# Fitting an antibody to a Marinomonas nucleotidyltransferase-like protein

How can one binder cover a surface where charged side chains sit beside nonpolar ones? Burying nonpolar groups is generally favorable, but a charge stripped of water needs a new partner. This site on a nucleotidyltransferase-like protein from Marinomonas poses that problem across helices, strands and loops.

Target sequence: MIEADFGLTSAELEELDNIIQSFQEIESAMIFGSRAKGTFKSGSDIDIVISGKKVDHSVVIRLSNQLNEETTFPYFFDILDLDTIKSEAMLAHIAQYGRKIGNNS

Starting antibody Fv: VH: QVQLQQSGAELVRPGASVTLSCKASGYDFTEYSIHWVKQTPVHGLEWIGTIVPSSDYIAYNQKFKGKAILTAGKSSSTAYMELRSLTSEDSAVYYCTGIRTYLAYWGQGTLVTVSA VL: DVVMTQTPLSLPVSLGDQASISCRSSQSLDDLFSVNGIHWYLQKPGQSPNLLIYKTSERYSGVPDRFSGSGSGTDFTLKISRVEAEDLGVYFCSQRVLLVLTFGGGTKLEIK

A model of the two together, with the target as the first chain:
């Protein structure tokens, strides 16, 4: 039996990782929010922060569209660019609870 | 308009503790980070820790865990750093600085001298 | 743990010279959750550090255009096209991974 992480199956996590890796602009990605904290409900959004020198608004839109519109995931994904986060409290949350996606970083 | 005003110089004995303050004005104190930085001629600028007053989380440099304790008084817009079990190696100038990811605002520094 | 290494440690110049200061990170900042790249500060004698360059290449308000920053990945550079007396002092680079700050060791810009 494959153990879920963040409330996702191992297959879902692998598919998520594969999709993120298809974006050359994305150097690193992290799950945060209730999914990372372990306080999520089955309908909770999956919050992802991405970083990379070439990450801009268009990358955020394209990844969001792919994850939310072009997969069979039963979840809604909320994508943030690290460099646009202005809330220091959000950066503190990410520091405390954030978990890298995948094993190759 | 933004100001970080630090408390005055301290002359203290080894083994004692001291609390330094950093009073912020000209912005919303609770929404931004305050960083504490130690400066010595030997080590240059060393990051001690970061507090975000609206958060329960405080980031510490592992070197300074147990040495420094960061707190904040939200109503007074003042960040505090307690330095414990002082030794001569704690003699330094200490800065508070912020606000965003780049450190545009620095306090004037507080000289701490630990002398027997 | 990111280490920021500055070179040179001391940079003697004549006024009017071009100066170049290097800051190298032990890991690519693009592979870390480094927020907004590298920042550069000048500390003049008897003063607190002053921000010069933020987000690797953006000049802070009031900073003369003879200062420029560049770089990516692990390698970052601050250049001064024509050194003036007011530019003398110690230069520090810094970076931030979420709430964790790291400073370079400093470069003293001084008269030959």
């Amino acid at each position: 039996m494959i153990e879920a992480d963040f409330g996702l199956t191992s297959a879902e996590l692998e598919e998520l990782d594969n999709i993120i890796q298809s974006f050359q602009e994305i150097e690193s990605a992290m799950i945060f929010g209730s999914r990372a904290k372990g306080t999520f409900k089955s309908g909770s959004d999956i919050d992802i922060v991405i970083s990379g020198k070439k990450v801009d608004h268009s990358v955020v839109i394209r990844l969001s569209n792919q994850l939310n519109e072009e997969t069979t995931f039963p979840y809604f994904f909320d994508i943030l660019d690290l460099d646009t986060i202005k809330s220091e409290a959000m950066l503190a949350h990410i520091a405390q609870y954030g978990r890298k996606i995948g094993n190759n970083s | 308009q933004v100001q970080l005003q630090q408390s005055g110089a301290e002359l203290v004995r080894p083994g004692a503790s001291v609390t330094l303050s950093c009073k912020a004005s000209g912005y919303d104190f609770t929404e931004y980070s305050i960083h504490w930085v130690k400066q010595t001629p030997v080590h240059g600028l060393e990051w001690i820790g970061t507090i975000v007053p609206s958060s329960d989380y405080i980031a510490y440099n592992q070197k300074f865990k147990g040495k420094a304790i960061l707190t904040a008084g939200k109503s007074s817009s003042t960040a505090y750093m307690e330095l414990r079990s002082l030794t001569s190696e704690d003699s330094a100038v200490y800065y508070c600085t912020g606000i965003r990811t780049y450190l545009a605002y620095w306090g004037q520094g507080t000289l701490v001298t630990v002398s027997a | 743990d990111v280490v920021m290494t500055q070179t040179p440690l001391s940079l003697p110049v004549s006024l009017g010279d071009q100066a170049s200061i290097s800051c190298r990170s032990s890991q690519s900042l693009d592979d870390l959750f480094s927020v907004n790249g590298i920042h550069w500060y000048l500390q003049k004698p008897g003063q607190s550090p002053n921000l010069l360059i933020y987000k690797t290449s953006e000049r802070y308000s009031g900073v003369p255009d003879r200062f420029s920053g560049s770089g990516s990945g692990t390698d970052f550079t601050l250049k001064i096209s024509r050194v003036e007396a007011e530019d003398l002092g110690v230069y520090f680079c810094s970076q931030r991974v979420l709430l964790v700050l790291t400073f370079g060791g400093g470069t003293k810009l001084e008269i030959k």

Every structure and binding effect here comes from computation rather than measurement. Binder residues are marked heavy or light, and all others belong to the target. Numbering runs sequentially along each chain.

## Step 1

Problem: Classify heavy E31S/V52L/Y57F with light S34G as enhancing, reducing or neutral for predicted affinity.

Solution: Affinity-reducing, by prediction. In the starting design, heavy V52 rests against target E88, and heavy Y57 against A92 and Q96, while the other two positions hardly reach the target. The variant has no reliable pose. Leucine may crowd E88, but no substitution is tested alone.

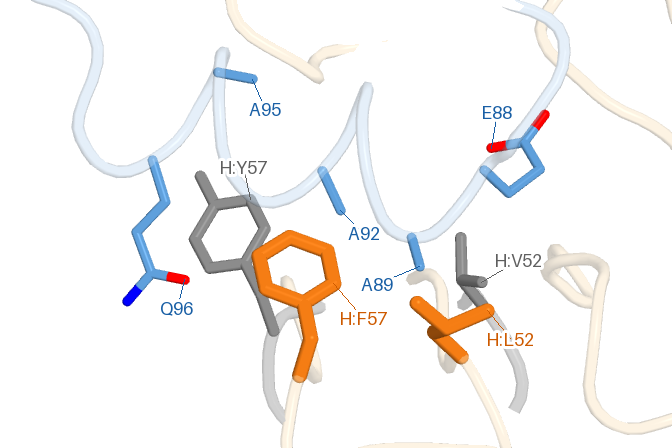
Heavy Y57F/V52L near target E88, A92 and Q96, with old side chains gray, new ones orange and target residues blue. Here and below, any dashes link polar atoms that lie close in one sampled model; only those that persist from model to model count as bonds in the text.

## Step 2

Problem: Had the binder carried heavy Y57F and light F33L, would it hold the target more firmly?

Solution: No, less firmly, the prediction says. Light F33 lies across target S28, A29, M30, S51, L82 and K100. Leucine probably covers this patch less well than a flat ring, though the variant cannot be placed with confidence.

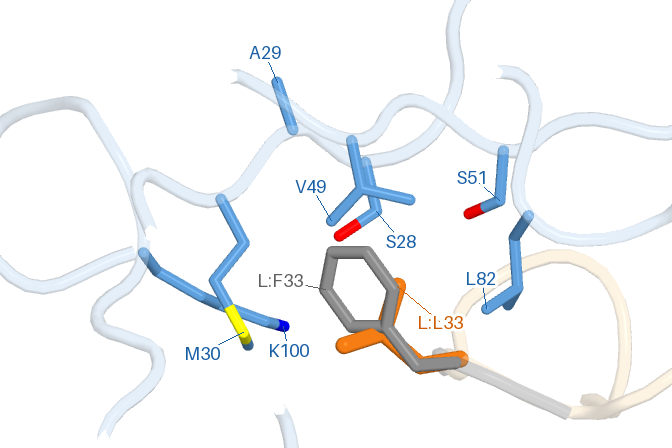
Light F33L beside target S28, M30, L82 and K100.

## Step 3

Problem: If you try heavy Y32R/T101D with light F33L/R96I, what do you anticipate for binding?

Solution: A predicted decline. The light F33 ring goes again, along with light R96, which forms a salt bridge with target E88. Heavy T101D also puts an acid at a position near E88. Any of these could hurt, and the pose is too uncertain to say which.

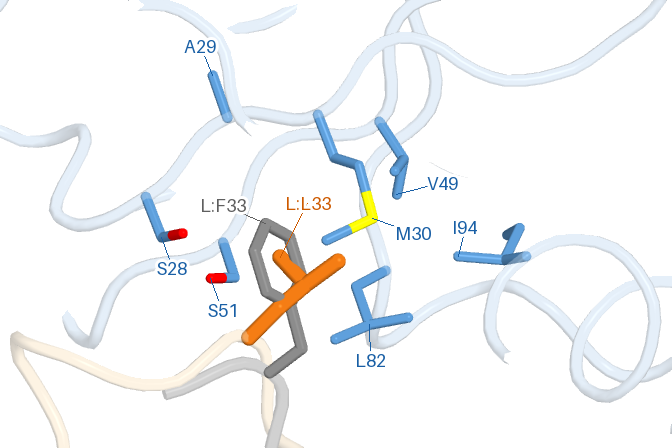
Light F33L with target M30, V49, L82 and I94.

## Step 4

Problem: Is heavy S33N with light R96Y affinity-enhancing, affinity-reducing or neutral?

Solution: Strongly affinity-reducing, as computed, so the starting design stays. Heavy S33 hydrogen-bonds to target E88, and light R96 balances its charge. No dependable pose emerges, plausibly because the carboxylate loses both of its original polar partners.

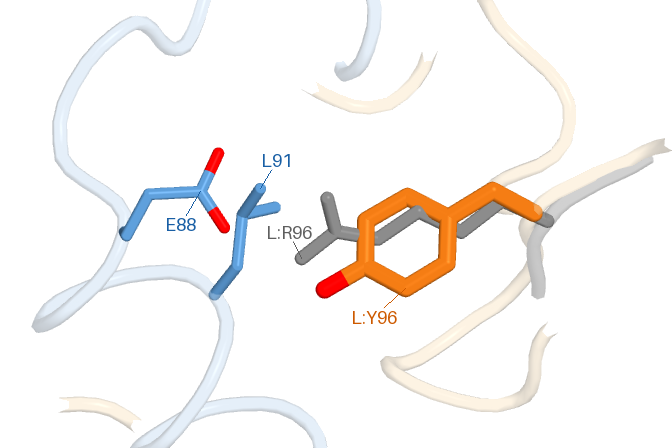
Light R96Y, laid onto the earlier design's pose, near target E88 and L91.

## Step 5

Problem: With light D30H/L99M, would the binder hold on more firmly?

Solution: Yes, more firmly in the model, making this the best design so far. Light D30 sits close to target E27, acid against acid. Histidine removes that repulsion, nestles against E27, G52 and K53, and hydrogen-bonds with S28, S51 and the G52 backbone. Light M99 reaches L91, A92 and A95 on the helix, where leucine meets only A92. Both substitutions may contribute.

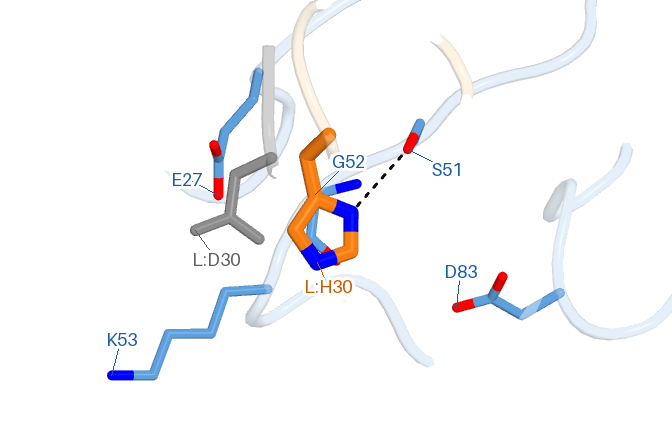
Light D30H among target E27, S51, G52 and K53.

## Step 6

Problem: What would you expect from adding heavy T101G and light D31K?

Solution: A large predicted improvement, and both substitutions carry forward. Light D31 is another acid near target E27. Lysine only grazes E27, S28 and K100, so relief of repulsion is a likelier explanation than a new bond. Heavy G101 makes little contact but may let its loop adjust. Nearby, heavy R100 gains a hydrogen bond to the K86 backbone, light S28 gains one to E27, and light H30 adds a backbone bond to S51.

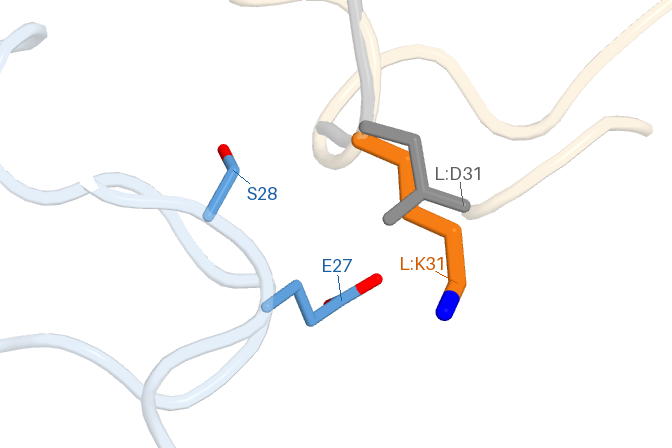
Light D31K near target E27 and S28.

## Step 7

Problem: Classify heavy S55A/R100Q by its expected effect on affinity.

Solution: Neutral in the prediction, so the pair is not kept. Heavy A55 gains a nonpolar contact with target A89. Heavy Q100 leans on E88 but gives up arginine's hydrogen bond to the K86 backbone. The gains and losses may cancel.

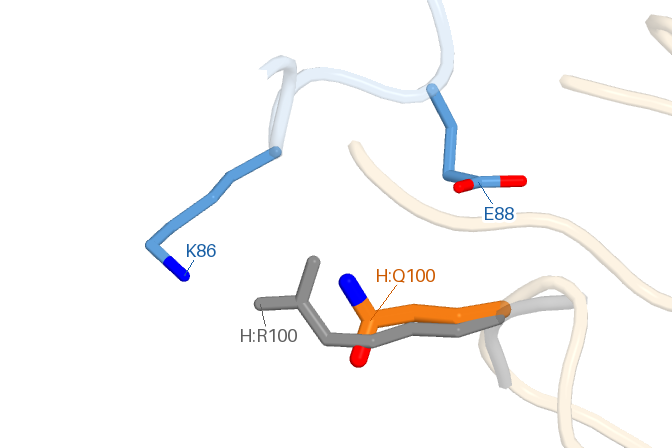
Heavy R100Q beside target K86 and E88.

## Step 8

Problem: Had the binder carried heavy S55A/Y57F/R100Q with light L32I, would its hold be firmer?

Solution: Yes, it is predicted to be firmer, and all four join the best design so far. Heavy A55 and Q100 make the same contacts as in step 7, so the difference points to heavy Y57F, light L32I or both. Heavy F57 drops the hydroxyl and stays against target A92 and Q96, though no longer A95. Light position 32 has no lasting target contact with either side chain. The contacts do not explain the gain.

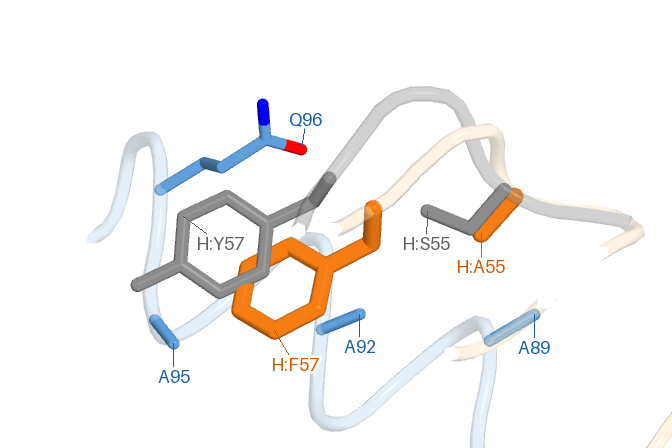
Heavy Y57F/S55A along target A89, A92, A95 and Q96.

## Step 9

Problem: If you try heavy F57Y with light H30K/V35L/M99L, what happens to binding?

Solution: A computed decline. Light K30 gains a salt bridge to target D83 but loses most of histidine's hydrogen bonds, and light L99 lets go of A95. Light L35 adds L91 and heavy Y57 regains A95, yet these gains apparently do not cover the losses.

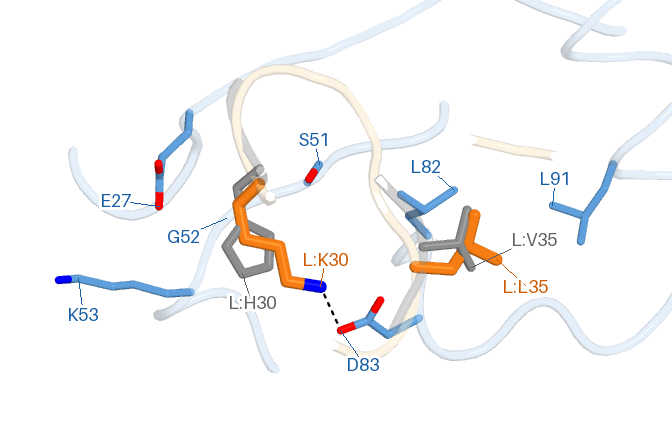
Light H30K/V35L with target S51, K53, D83 and L91.

## Step 10

Problem: Does heavy S54R with light S34T enhance affinity, reduce it or leave it alone?

Solution: Predicted affinity is about unchanged, and neither is kept. Heavy S54 only brushes target A89, and arginine finds no stable partner. Light T34, like serine, skims L82 and D83. Both positions seem peripheral.

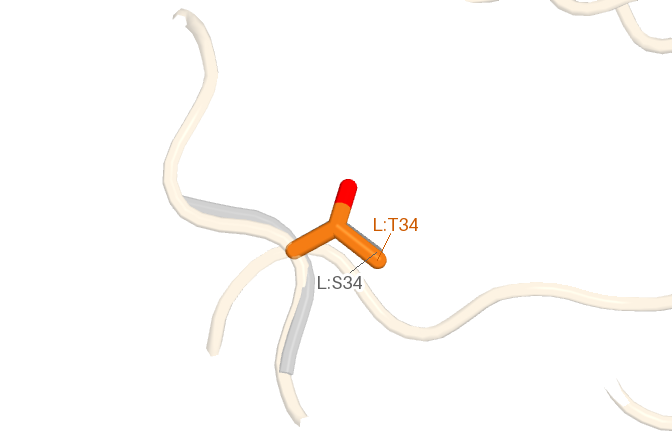
Light S34T, with no target residue close enough to draw.

## Step 11

Problem: Would heavy V52W/Q100K give a firmer hold?

Solution: No, a far weaker one is predicted. Heavy V52 and Q100 both sit against target E88. Lysine might seem a good match for that acid, but tryptophan may be too bulky for valine's space. With no trustworthy pose, crowding remains an inference.

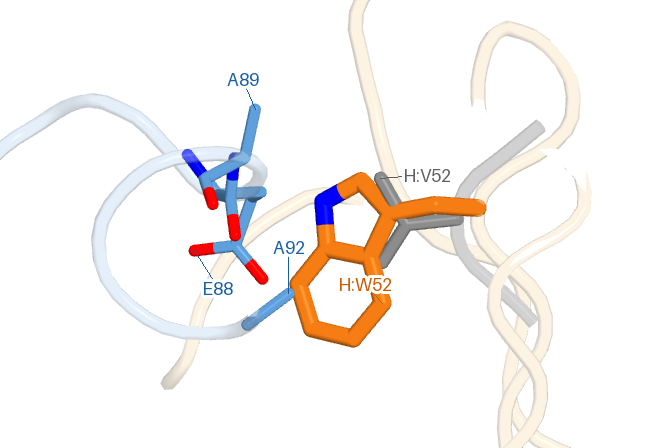
Heavy V52W, laid onto the earlier design's pose, near target E88, A89 and A92.

## Step 12

Problem: What outcome do you anticipate for heavy S33A/F57L with light S34A/L98W?

Solution: A steep predicted decline. Light W98 keeps target I94 and A95 and adds M30, L82 and L91. However, heavy A33 lacks the hydroxyl that bonds to E88, and heavy L57 loses Q96. Light A34 remains marginal. The wider nonpolar contact may fail to repay the lost hydrogen bond, or tryptophan may itself disturb the fit.

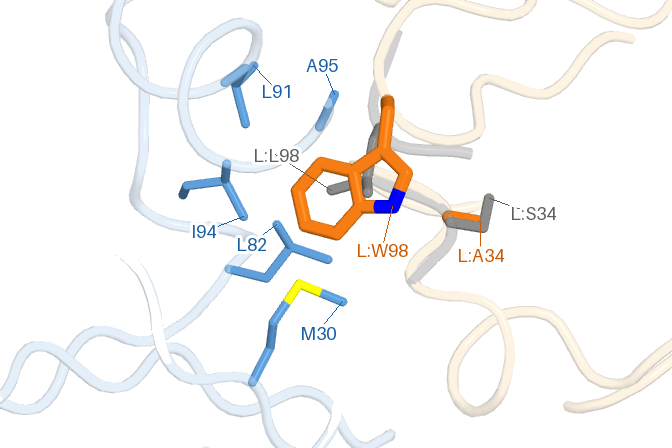
Light L98W/S34A with target M30, L82, L91, I94 and A95.

## Step 13

Problem: Classify the effect on affinity of heavy G101V with light S34T.

Solution: Neutral, as modelled, so the best design so far stands. Heavy V101 only grazes target E88 and L91, and light T34 again skims L82 and D83. These modestly larger side chains probably bury too little to matter.

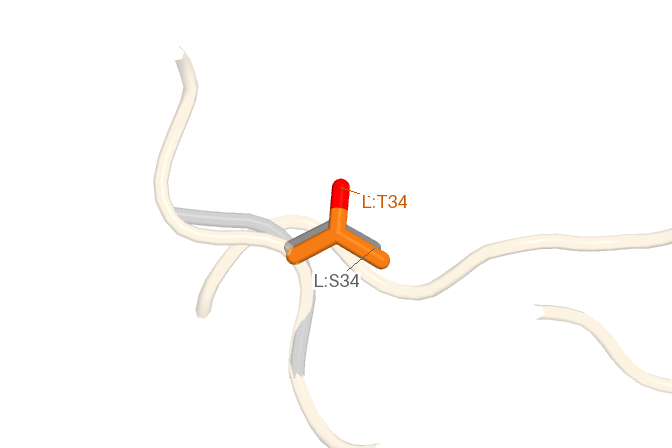
Light S34T, with no target residue within drawing range.

## Step 14

Problem: Had the binder carried heavy S33D and light F33L, would it grip more firmly?

Solution: No, much less firmly by prediction. Aspartate puts a negative charge where heavy S33 bonds to target E88, and leucine removes the ring lying over M30 and L82. Repulsion and poorer coverage are both plausible, although the pose is unresolved.

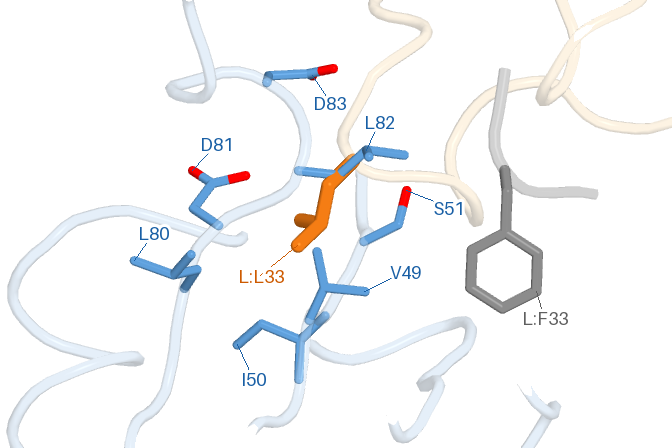
Light F33L, laid onto the earlier design's pose, near target V49, S51 and L82.

## Step 15

Problem: If you try heavy Q100I with light F33R, how should binding respond?

Solution: With a large computed decline. Light R33 still meets target M30 and L82, but loses S28 and A29 and brings its positive charge near K100. Light H30 loses three hydrogen bonds, which suggests that the disturbance spreads along the loop. Heavy I100 also gives up the contact with E88.

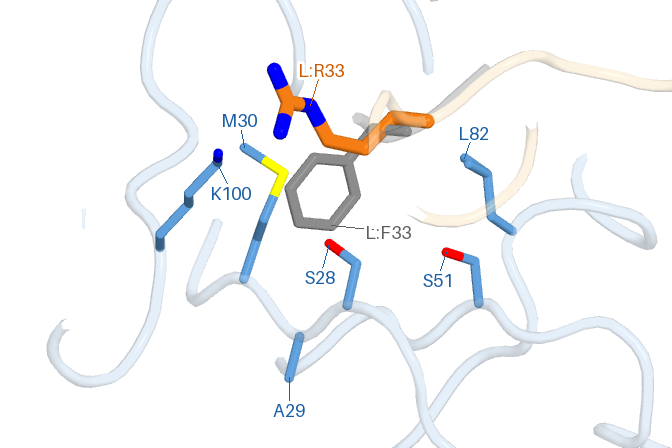
Light F33R among target S28, M30, L82 and K100.

## Step 16

Problem: Is light H30K/K31D affinity-enhancing, affinity-reducing or neutral?

Solution: Affinity-reducing in the model. Light K30 keeps the backbone bonds to target S28 and S51 and pairs with D83, but loses histidine's other hydrogen bonds to S51, G52 and K53. Light D31 returns an acid to the vicinity of E27. As in step 9, the new salt bridge appears insufficient.

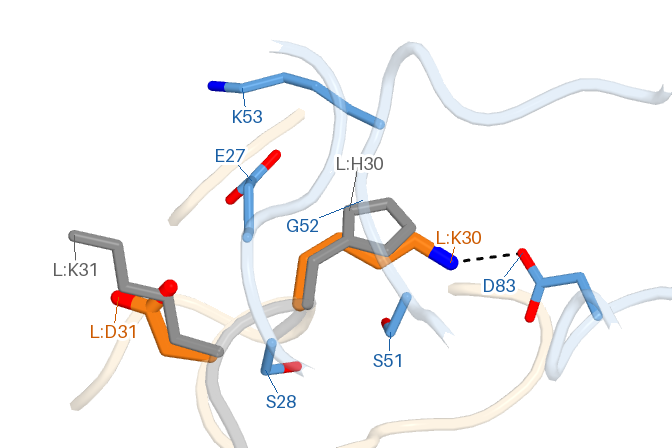
Light H30K/K31D beside target E27, S51, G52, K53 and D83.

## Step 17

Problem: With heavy V52R and light K31N, would the target be held more firmly?

Solution: No, far less firmly, as computed. Light K31 makes little contact, so suspicion falls on heavy V52R beside target E88. Arginine offers a complementary charge but, like leucine and tryptophan, may not fit. No reliable pose is available to check this.

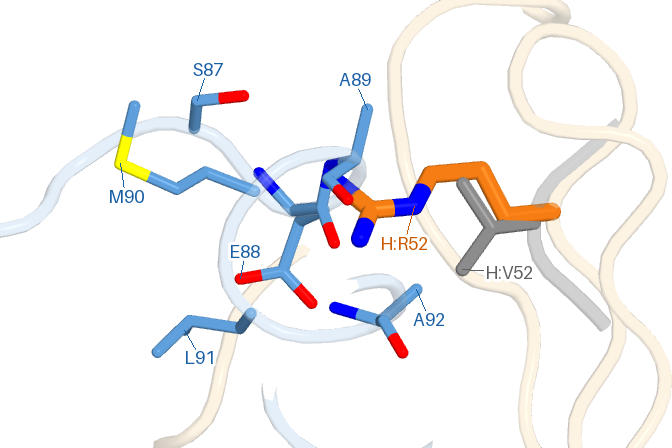
Heavy V52R, laid onto the earlier design's pose, near target E88, A89 and A92.

## Step 18

Problem: What do you anticipate from heavy Y32M/S33D/A55Y with light F33S?

Solution: A sharp predicted decline. Light S33 is probably too small and polar to cover target M30 and L82. Heavy D33 may repel E88, and heavy Y55 may crowd A89, while the replaced heavy Y32 only brushes E88. The variant finds no convincing placement, and the causes cannot be separated.

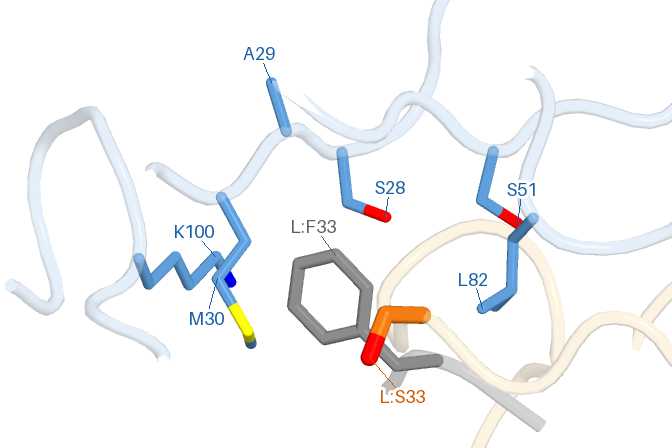
Light F33S, laid onto the earlier design's pose, near target S28, M30, L82 and K100.

## What the predictions favor

The best design overall comes from step 8 and is predicted to bind far better than the start. It carries heavy S55A/Y57F/R100Q/T101G and light D30H/D31K/L32I/L99M.

Final sequence: VH: QVQLQQSGAELVRPGASVTLSCKASGYDFTEYSIHWVKQTPVHGLEWIGTIVPSADFIAYNQKFKGKAILTAGKSSSTAYMELRSLTSEDSAVYYCTGIQGYLAYWGQGTLVTVSA VL: DVVMTQTPLSLPVSLGDQASISCRSSQSLHKIFSVNGIHWYLQKPGQSPNLLIYKTSERYSGVPDRFSGSGSGTDFTLKISRVEAEDLGVYFCSQRVLMVLTFGGGTKLEIK

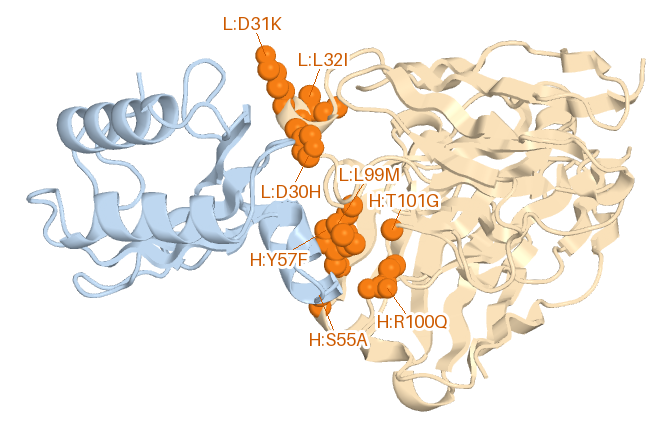
The final complex, with the target pale blue, the binder pale orange and side chains that differ from the start as orange spheres.

Because every step combines substitutions, preferences at single positions are inferences. Around target E88, the predictions favor a small hydrogen-bond donor at heavy S33, a positive partner at light R96 and a compact side chain at heavy V52.

Along the target's strands and adjoining loop, they favor the aromatic ring of light F33 over M30 and L82, and the hydrogen bonds of light H30 to S28 and S51 through K53. On the helix from A89 to Q96, they favor nonpolar contacts from heavy A55 and F57 and light L98 and M99.

They disfavor acids at light 30 and 31 near target E27, extra bulk at heavy 52, loss of the ring at light 33, and replacement of either polar partner of target E88.